# Design review: a minibinder for a Lokiarchaeota Hsp20 protein

The starting design is a helical minibinder of 94 residues that lays its third and fourth helices against the strands and loops of an Hsp20/alpha crystallin family protein from Candidatus Lokiarchaeota.

Target sequence: MALVENEKSKAMQESKTKEEQDEVYYRVFPDMRRRINYEDKKIFIEVSLPGVKKENITLKVLPTWFHLIGRRGHMEYSANQAFGAEVVPEKTKAKYDNGLLEITAYIRDPMDDAKEISL

Starting binder: QSLVDYRSPEAKQILINNYGVSEERFDYKANSPRFMTFLESVLFKKANKLAQKGGFAGQDIMDKMMDIALDKKLSPEEKLDEIEKLVNELEAQQ

The predicted pose of the binder on its target:
């Protein structure tokens, strides 16, 4: 049965490690908290990912959204969430320690769009 | 079709007033990064609502949308077109 309905169904060549992909995928929304500090123009997000190794975490960031995946065996934490304000993806930072992912996002400064008017 | 008709008078007014989109760019020949940011946020919001009902299939579509948005090989218009297709596909499955 393990051969059959791997959701990805890719070539099940012997090049696989023989350690089966998990037969059943469980996707769970992780527990998370968001706090916005408007004075400092920062958004702090804490995500609980118990048992997930750092190398199995993927964090993708857009100006208004982020996507997080954390795999742990046959279970996958998965979240698509709004930041709550427009942020600068290139400034976003993340730190992971002991099952807690801490994301710091920086709210976009309106003056970044300011135009200099020629006289 | 799409959750938000960005060609509607309401969407046009929002884009012009709040995002500096000219009427010319309203036909989604967008050269403004902020116009694309607005459209992406709207489409992601719609998809997220639909995906909450769809479980794994909905989250897979959200993951694909994210990869498209980050694909440096796609133009802004190509990104919008592909993301909109996925959102419409998700909506049709409801």
């Amino acid at each position: 049965m393990a051969l059959v309905e791997n959701e990805k169904s890719k070539a099940m060549q012997e090049s696989k490690t023989k350690e089966e992909q998990d037969e059943v995928y469980y996707r769970v929304f992780p527990d998370m908290r968001r706090r916005i500090n408007y004075e400092d123009k920062k958004i702090f997000i804490e995500v609980s990912l118990p048992g997930v190794k750092k190398e199995n975490i993927t964090l993708k960031v857009l100006p208004t959204w982020f996507h997080l995946i954390g795999r742990r065996g046959h279970m996958e934490y998965s979240a698509n969430q709004a930041f709550g304000a427009e942020v600068v993806p290139e400034k976003t930072k993340a730190k992971y320690d002991n099952g807690l992912l801490e994301i710091t996002a920086y709210i976009r400064d309106p003056m970044d769009d300011a135009k200099e008017i020629s006289l | 079709q799409s959750l938000v008709d960005y060609r509607s008078p309401e969407a046009k007014q929002i884009l012009i007033n709040n995002y500096g989109v000219s009427e010319e760019r309203f036909d989604y020949k967008a050269n403004s990064p902020r116009f694309m940011t607005f459209l992406e946020s709207v489409l992601f919001k719609k998809a997220n609502k639909l995906a909450q009902k769809g479980g794994f299939a909905g989250q897979d579509i959200m993951d694909k949308m994210m990869d498209i948005a980050l694909d440096k090989k796609l133009s802004p218009e190509e990104k919008l077109d592909e993301i909109e297709k996925l959102v419409n596909e998700l909506e049709a499955q409801q």

On binder helix 3, T37, S41, F44 and N48 follow the target stretch from L62 to W65. Helix 4 gathers M66, A69 and L70 around target L62, while its D60 and D67 form salt bridges with target R27 and K60, respectively. From a loop, binder R34 reaches target E86.

Nothing here is measured: the structures are computed, and each change in binding reflects how a prediction model rates that variant's interface. Each mutant is made from, and compared with, the best design so far, called the parent.

## 1. F56D and D63K

On helix 4, binder F56 rests against target Y25, Y26 and R27, and binder D63 hydrogen-bonds to target H67. With both replaced, predicted binding is about the same, and the parent stays. D56 makes a backbone hydrogen bond to target R27, and K63 still lies against H67. The new contacts may offset the lost ones, though the two effects cannot be separated.

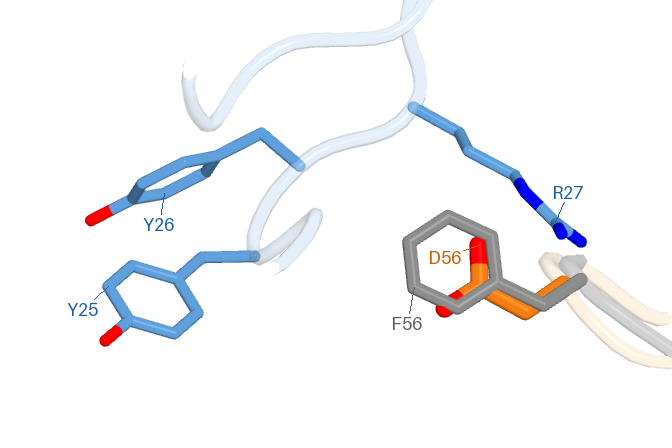
F56D beside target Y25, Y26 and R27, with the old side chain in gray, the new one in orange and target residues in blue. The close-ups each come from a single predicted structure, whose polar contacts are dashed; the text goes by what most predictions agree on, which may be fewer bonds.

## 2. D27E

Binder D27 sits on helix 2, without steady contact with the target. Lengthening it by one methylene makes predicted binding far stronger, and this mutant becomes the parent. E27 has no lasting target contact either, but binder P33 now meets target D113. An indirect effect on the loop is possible, although the contacts do not explain so large a gain.

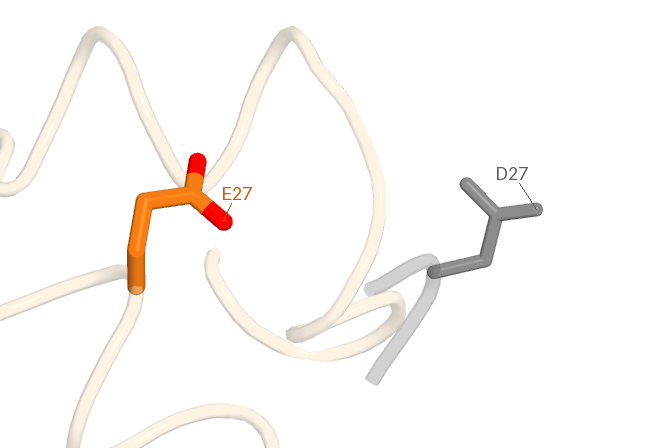
D27E, with the old binder laid onto the new pose and no target residue near enough to draw.

## 3. R34K and F56A

Binder R34 forms a salt bridge with target E86 and lies against D113 and the like-charged R108, while binder F56 leans on target R27. The double mutant scores far below the parent and is dropped. It cannot be placed reliably on the target, so its contacts are unknown. Lysine's shorter reach, the loss of the aromatic ring, or both could be responsible.

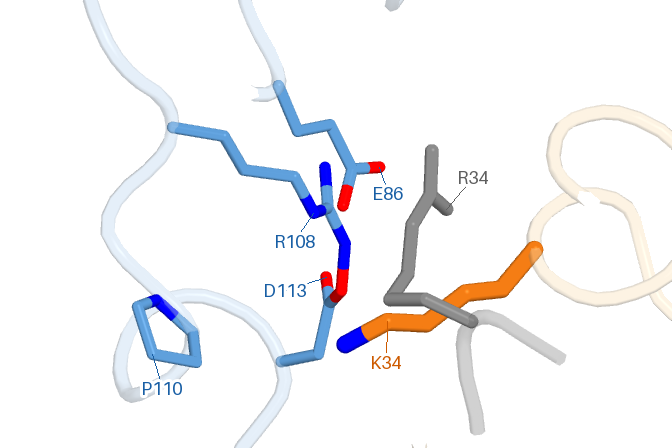
R34K with target E86, R108, P110 and D113.

## 4. M36F

Binder M36, on helix 3, has no consistent partner on the target. The phenylalanine mutant is a better predicted binder and is carried forward. F36 gains no steady target contact, so the interface offers no direct explanation. The more rigid aromatic side chain may help the binder's own packing.

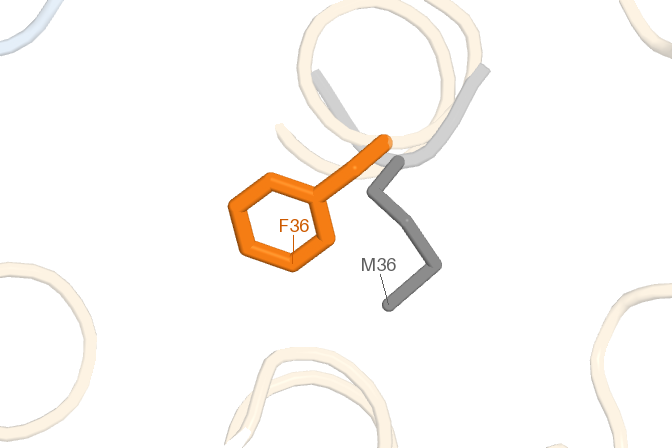
M36F, with the old binder overlaid on the new pose and no target residue within drawing range.

## 5. T37H and F56Q

Binder T37, on helix 3, touches target P63 and E86, and binder F56 lies against target Y26 and R27. Predicted binding is weaker with these substitutions, and neither is kept. H37 retains target P63 but loses E86, and Q56 only grazes R27. Reduced packing at either site could account for the decline.

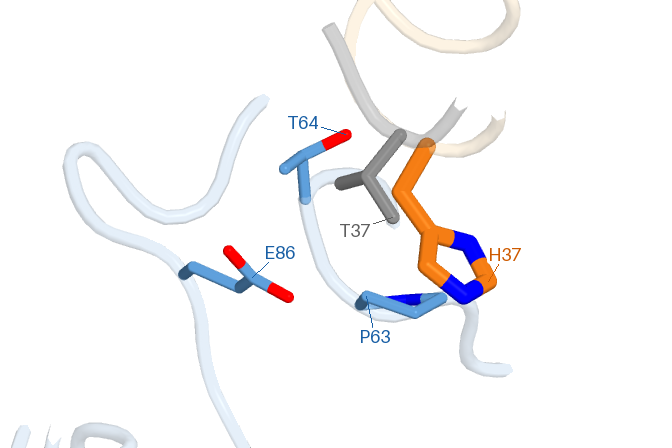
T37H beside target P63, T64 and E86.

## 6. F44Y

Binder F44 sets its ring against target L62 and W65. With a hydroxyl added, the mutant scores below the parent and is set aside. Y44 keeps both neighbours and binder Q59 gains a hydrogen bond to target S78, but binder D63 and M66 lose packing against target H67 and F66, respectively. The polar group may suit this hydrophobic patch poorly and disturb the seating of helix 4.

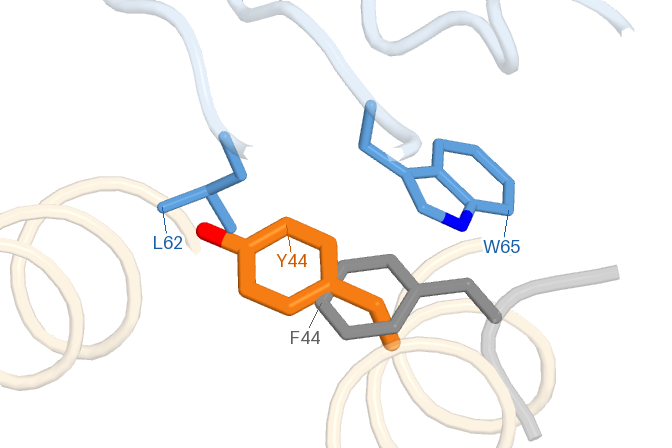
F44Y against target L62 and W65.

## 7. Q52E

Binder Q52, on helix 3, makes no lasting contact with the target. Introducing a negative charge leaves predicted binding essentially unchanged, so the parent stands. E52 finds no partner either, which probably explains why the charge matters so little.

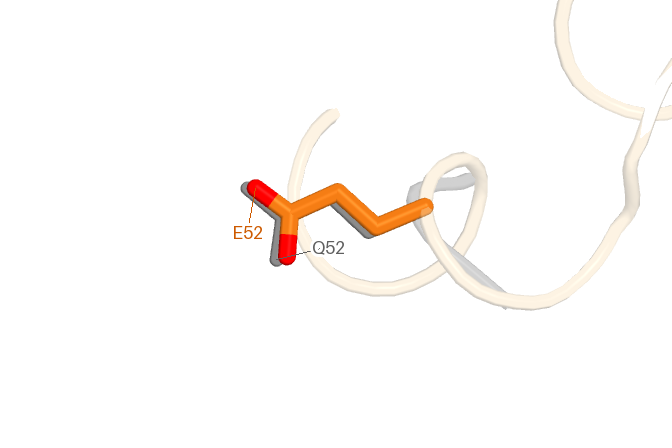
Q52E, with no target residue close enough to show.

## 8. D63S and P76K

Binder D63 presses against target H67 and hydrogen-bonds to it, whereas binder P76, on helix 5, has no steady target contact. This mutant scores above the parent and replaces it. S63 preserves the hydrogen bond, and K76 stays out of the interface. Elsewhere, binder F56 gains target V28 and F29, and binder Q59 also meets F29. The smaller serine may let helix 4 settle more closely, but P76K could contribute through the binder's fold.

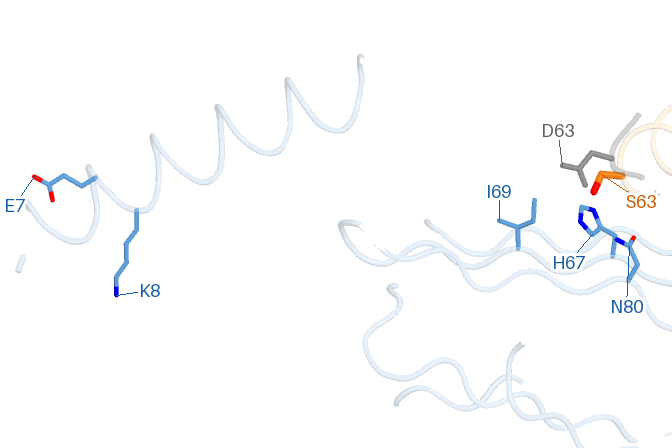
D63S among target E7, K8, H67, I69 and N80.

## 9. I68K

Binder I68 belongs to helix 4 but does not steadily engage the target. The lysine mutant scores about level with the parent and is not adopted. K68 likewise has no regular partner, suggesting that this position has little influence on the interface.

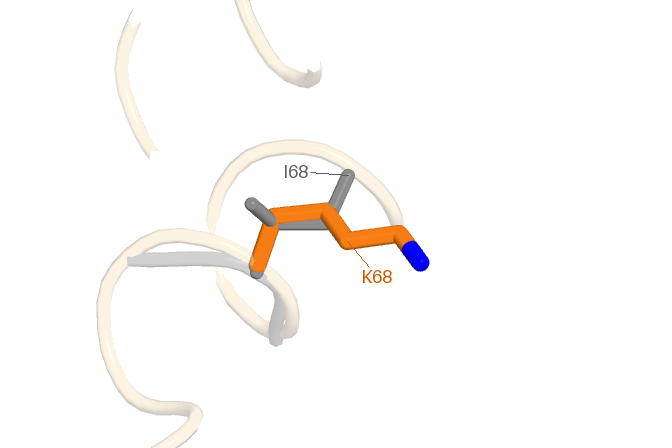
I68K, with the old binder laid onto the new pose and no target residue near enough to draw.

## 10. R34S

This substitution shortens binder R34, which pairs with target E86 and extends along R108 and D113. The result is a poorer predicted binder, so arginine stays. S34 offers only a hydrogen bond to target E86. Farther away, binder F56 loses target V28 and F29, and binder Q59 loses its hydrogen bond to the backbone of target N80. The long, charged side chain seems to help hold the wider interface in place.

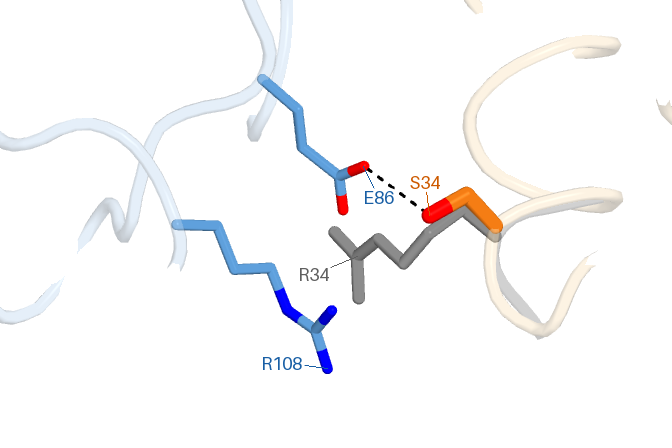
R34S near target E86 and R108, with the old binder overlaid on the new pose.

## 11. R34S and S63N

In the parent, binder R34 bridges to target E86 and binder S63 hydrogen-bonds to target H67. Changing both weakens predicted binding, and the parent is retained. N63 keeps the hydrogen bond and adds packing against H67, but S34 scarcely reaches E86, and binder Q59 again loses the backbone of target N80. Since R34S is unfavourable alone, it is the likely cause, and asparagine does not make up for it.

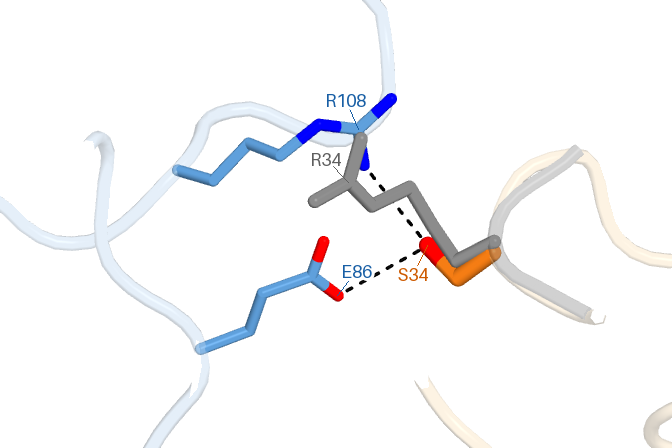
R34S in the double mutant, with target E86 and R108 and the old binder laid onto the new pose.

## 12. F44I

Binder F44, whose ring spans target L62 and W65, becomes a branched aliphatic residue. The mutant scores below the parent and is discarded. Of that pair, I44 reaches only W65, and binder P33, T37 and N48 lose their packing against target D113, P63 and W65, respectively. Binder N48 instead hydrogen-bonds to the backbone of target A82, and binder M65 meets target W65. Together with F44Y, this suggests that the site favours both the shape and the nonpolar character of phenylalanine.

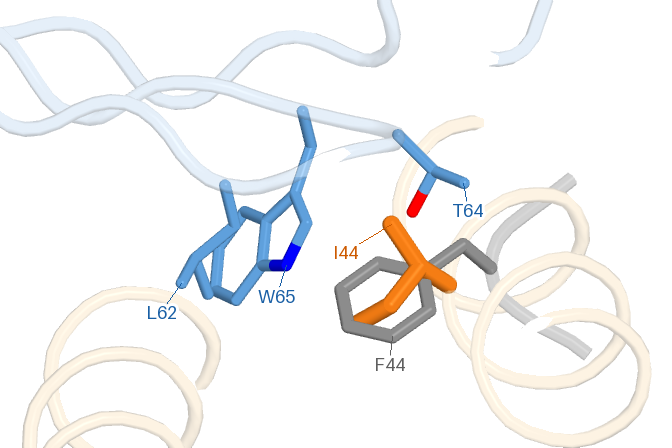
F44I with target L62, T64 and W65.

## 13. L70R

Binder L70, on helix 4, nestles against target K60 and L62. Arginine here makes a poorer predicted binder, so leucine remains. R70 touches the same residues, but the pose shifts. Binder F56 trades target V28 and F29 for Y26, binder R34 loses target D113, and binder Q59 gains a hydrogen bond to target S78. A positive charge beside a lysine and a hydrophobic patch plausibly drives the rearrangement.

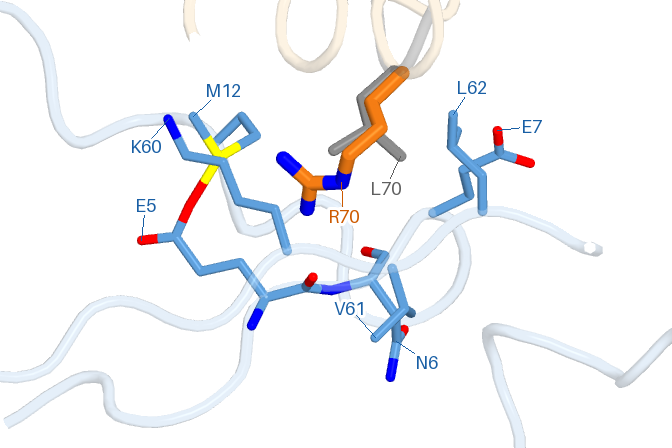
L70R with target E5, N6, E7, M12, K60, V61 and L62, the old binder overlaid on the new pose.

## 14. R34S and L70I

Binder R34 supplies the salt bridge to target E86, and binder L70 covers target K60 and L62. Predicted binding is weaker for the double mutant, which is not kept. S34 only brushes target E86 and R108, I70 loses L62, and binder Q59 gives up its bond to the backbone of target N80. R34S could explain the decline by itself, leaving the cost of isoleucine uncertain.

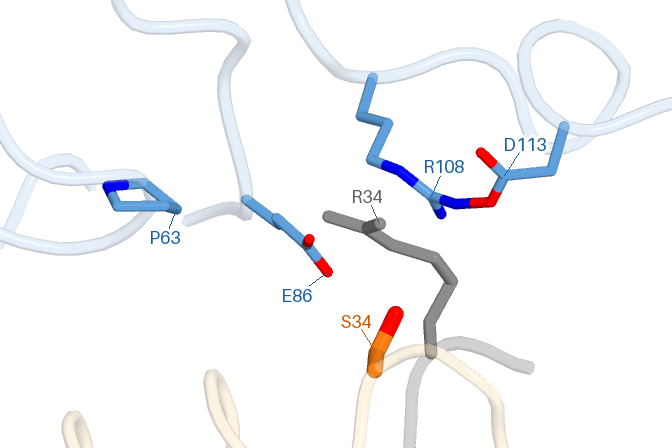
R34S with target P63, E86, R108 and D113.

## 15. R34W

A bulky aromatic residue replaces binder R34 beside target E86, R108 and D113. The mutant scores far below the parent and is rejected. W34 lies against target R108, P110 and D113 and hydrogen-bonds to D113, but the E86 salt bridge is gone. These new contacts appear to be no substitute for the charge pair, and the rigid ring may also be hard to accommodate.

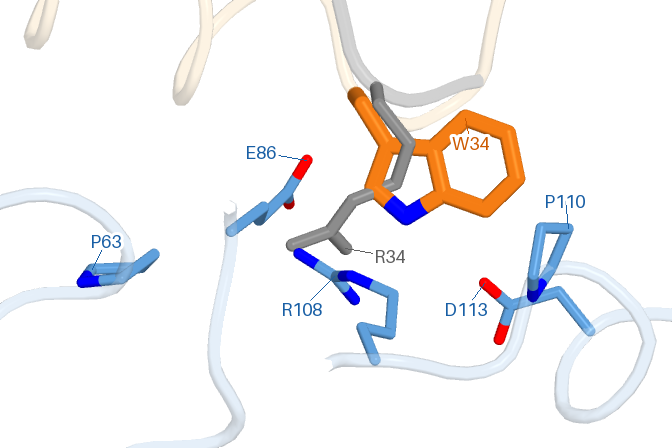
R34W among target P63, E86, R108, P110 and D113.

## 16. Q59A and A69L

On helix 4, binder Q59 touches target F29 and hydrogen-bonds with N80, while binder A69 meets target L62. Predicted binding hardly changes, and the parent stays. In a shifted pose, A59 contacts target R27 and L69 reaches both L62 and W65. Binder E40 gains contact with target L62 and hydrogen bonds to T64, while binder T37, F44 and N48 lose target P63, L62 and W65, respectively. Gains and losses seem to balance.

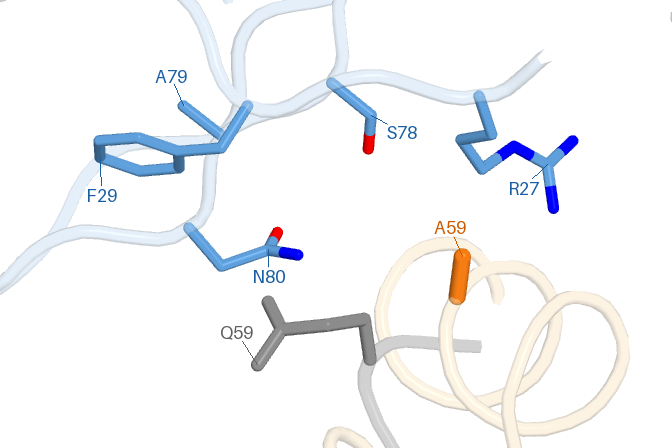
Q59A with target R27, F29, S78, A79 and N80.

## 17. R34E

This substitution reverses the charge of binder R34, which sits by acidic E86 and D113 and basic R108 on the target. Predicted binding is far weaker, and the mutant is dropped. E34 forms a salt bridge with target R108, but the E86 pairing disappears and binder P33 loses target D113. The two acidic neighbours probably outweigh the basic one.

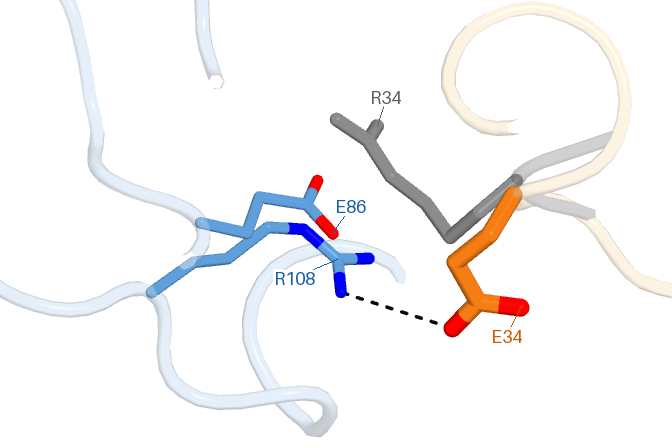
R34E near target E86 and R108, with the old binder laid onto the new pose.

## 18. Q59I and D60Y

Binder Q59 hydrogen-bonds with target N80 and rests on F29, and binder D60 forms a salt bridge with target R27. Replacing both gives a poorer predicted binder, so the parent is unchanged. I59 makes only glancing contact with target S78 and N80, and Y60 has no steady partner. Lost polar interactions are the likely cause, though neither substitution is tested alone.

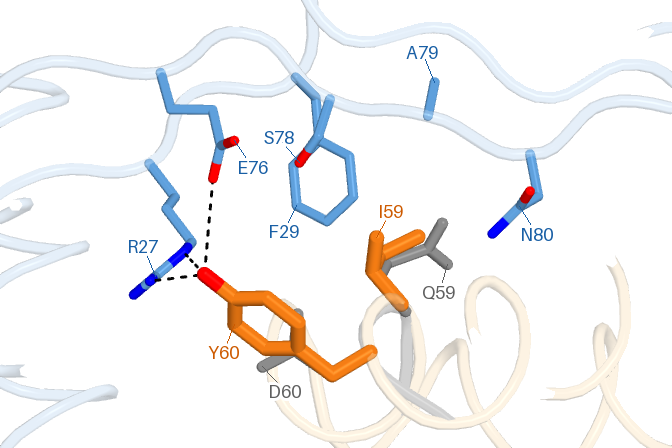
Q59I and D60Y with target R27, F29, E76, S78, A79 and N80, the old binder overlaid on the new pose.

## 19. R34N

A neutral amide replaces binder R34, the salt-bridge partner of target E86. This mutant scores below the parent and is not carried forward. N34 hydrogen-bonds to target E86 but no longer reaches R108 or D113. As with serine, a short polar side chain seems to recover only part of what arginine provides.

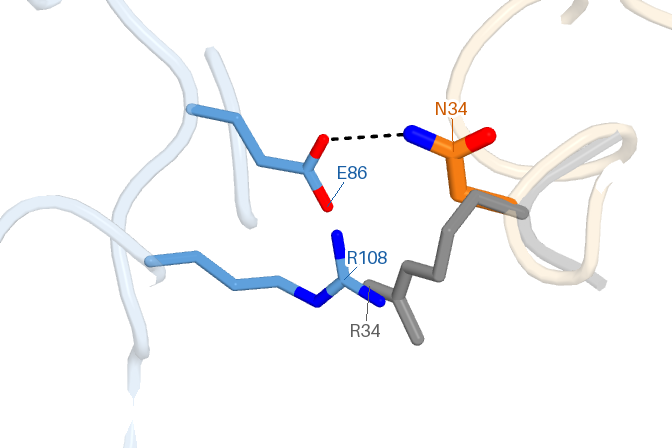
R34N beside target E86 and R108, with the old binder laid onto the new pose.

## The best design

Mutant 8 is the best overall, carrying D27E, M36F, D63S and P76K. Its predicted binding is far stronger than that of the starting design, and its interface is modelled with confidence.

Final binder: QSLVDYRSPEAKQILINNYGVSEERFEYKANSPRFFTFLESVLFKKANKLAQKGGFAGQDIMSKMMDIALDKKLSKEEKLDEIEKLVNELEAQQ

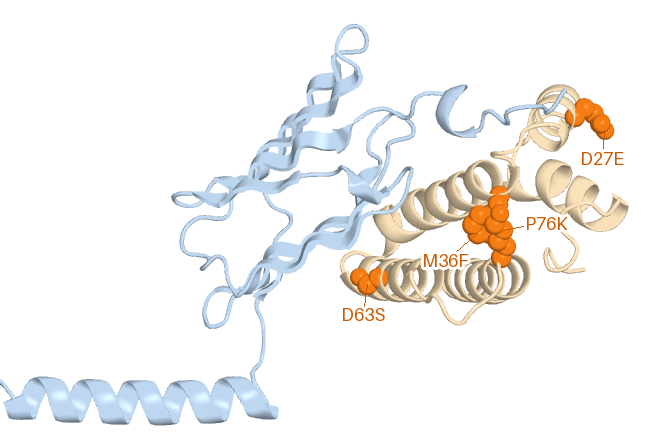
The final complex, with the target in pale blue, the binder in pale orange and side chains that differ from the start as orange spheres.

## What this target wants from a binder

The predictions favour nonpolar cover over target L62 and W65, supplied by binder F44, M62, M66, A69 and L70. Phenylalanine is preferred to tyrosine or isoleucine at position 44, and leucine to arginine at 70. The methionines are never varied, so their role is inferred from contacts alone.

Around this patch, the clearest preference is for arginine at binder position 34, facing target E86. The favoured design also pairs binder D60 and D67 with target R27 and K60, and places a small hydrogen-bonding residue, S63, against target H67, though none of these is tested in isolation. Binder F56 and Q59 engage target R27 to F29 and N80, yet each can be replaced without a clear cost in one double mutant. Positions outside the interface also deserve attention, since D27E and M36F each strengthen predicted binding without steady target contact.

The predictions argue against short neutral residues at binder position 34, and more strongly against tryptophan or glutamate there. They also disfavour adding polarity at positions 44 and 70, beside target L62, or removing the polar contacts of positions 59 and 60 together.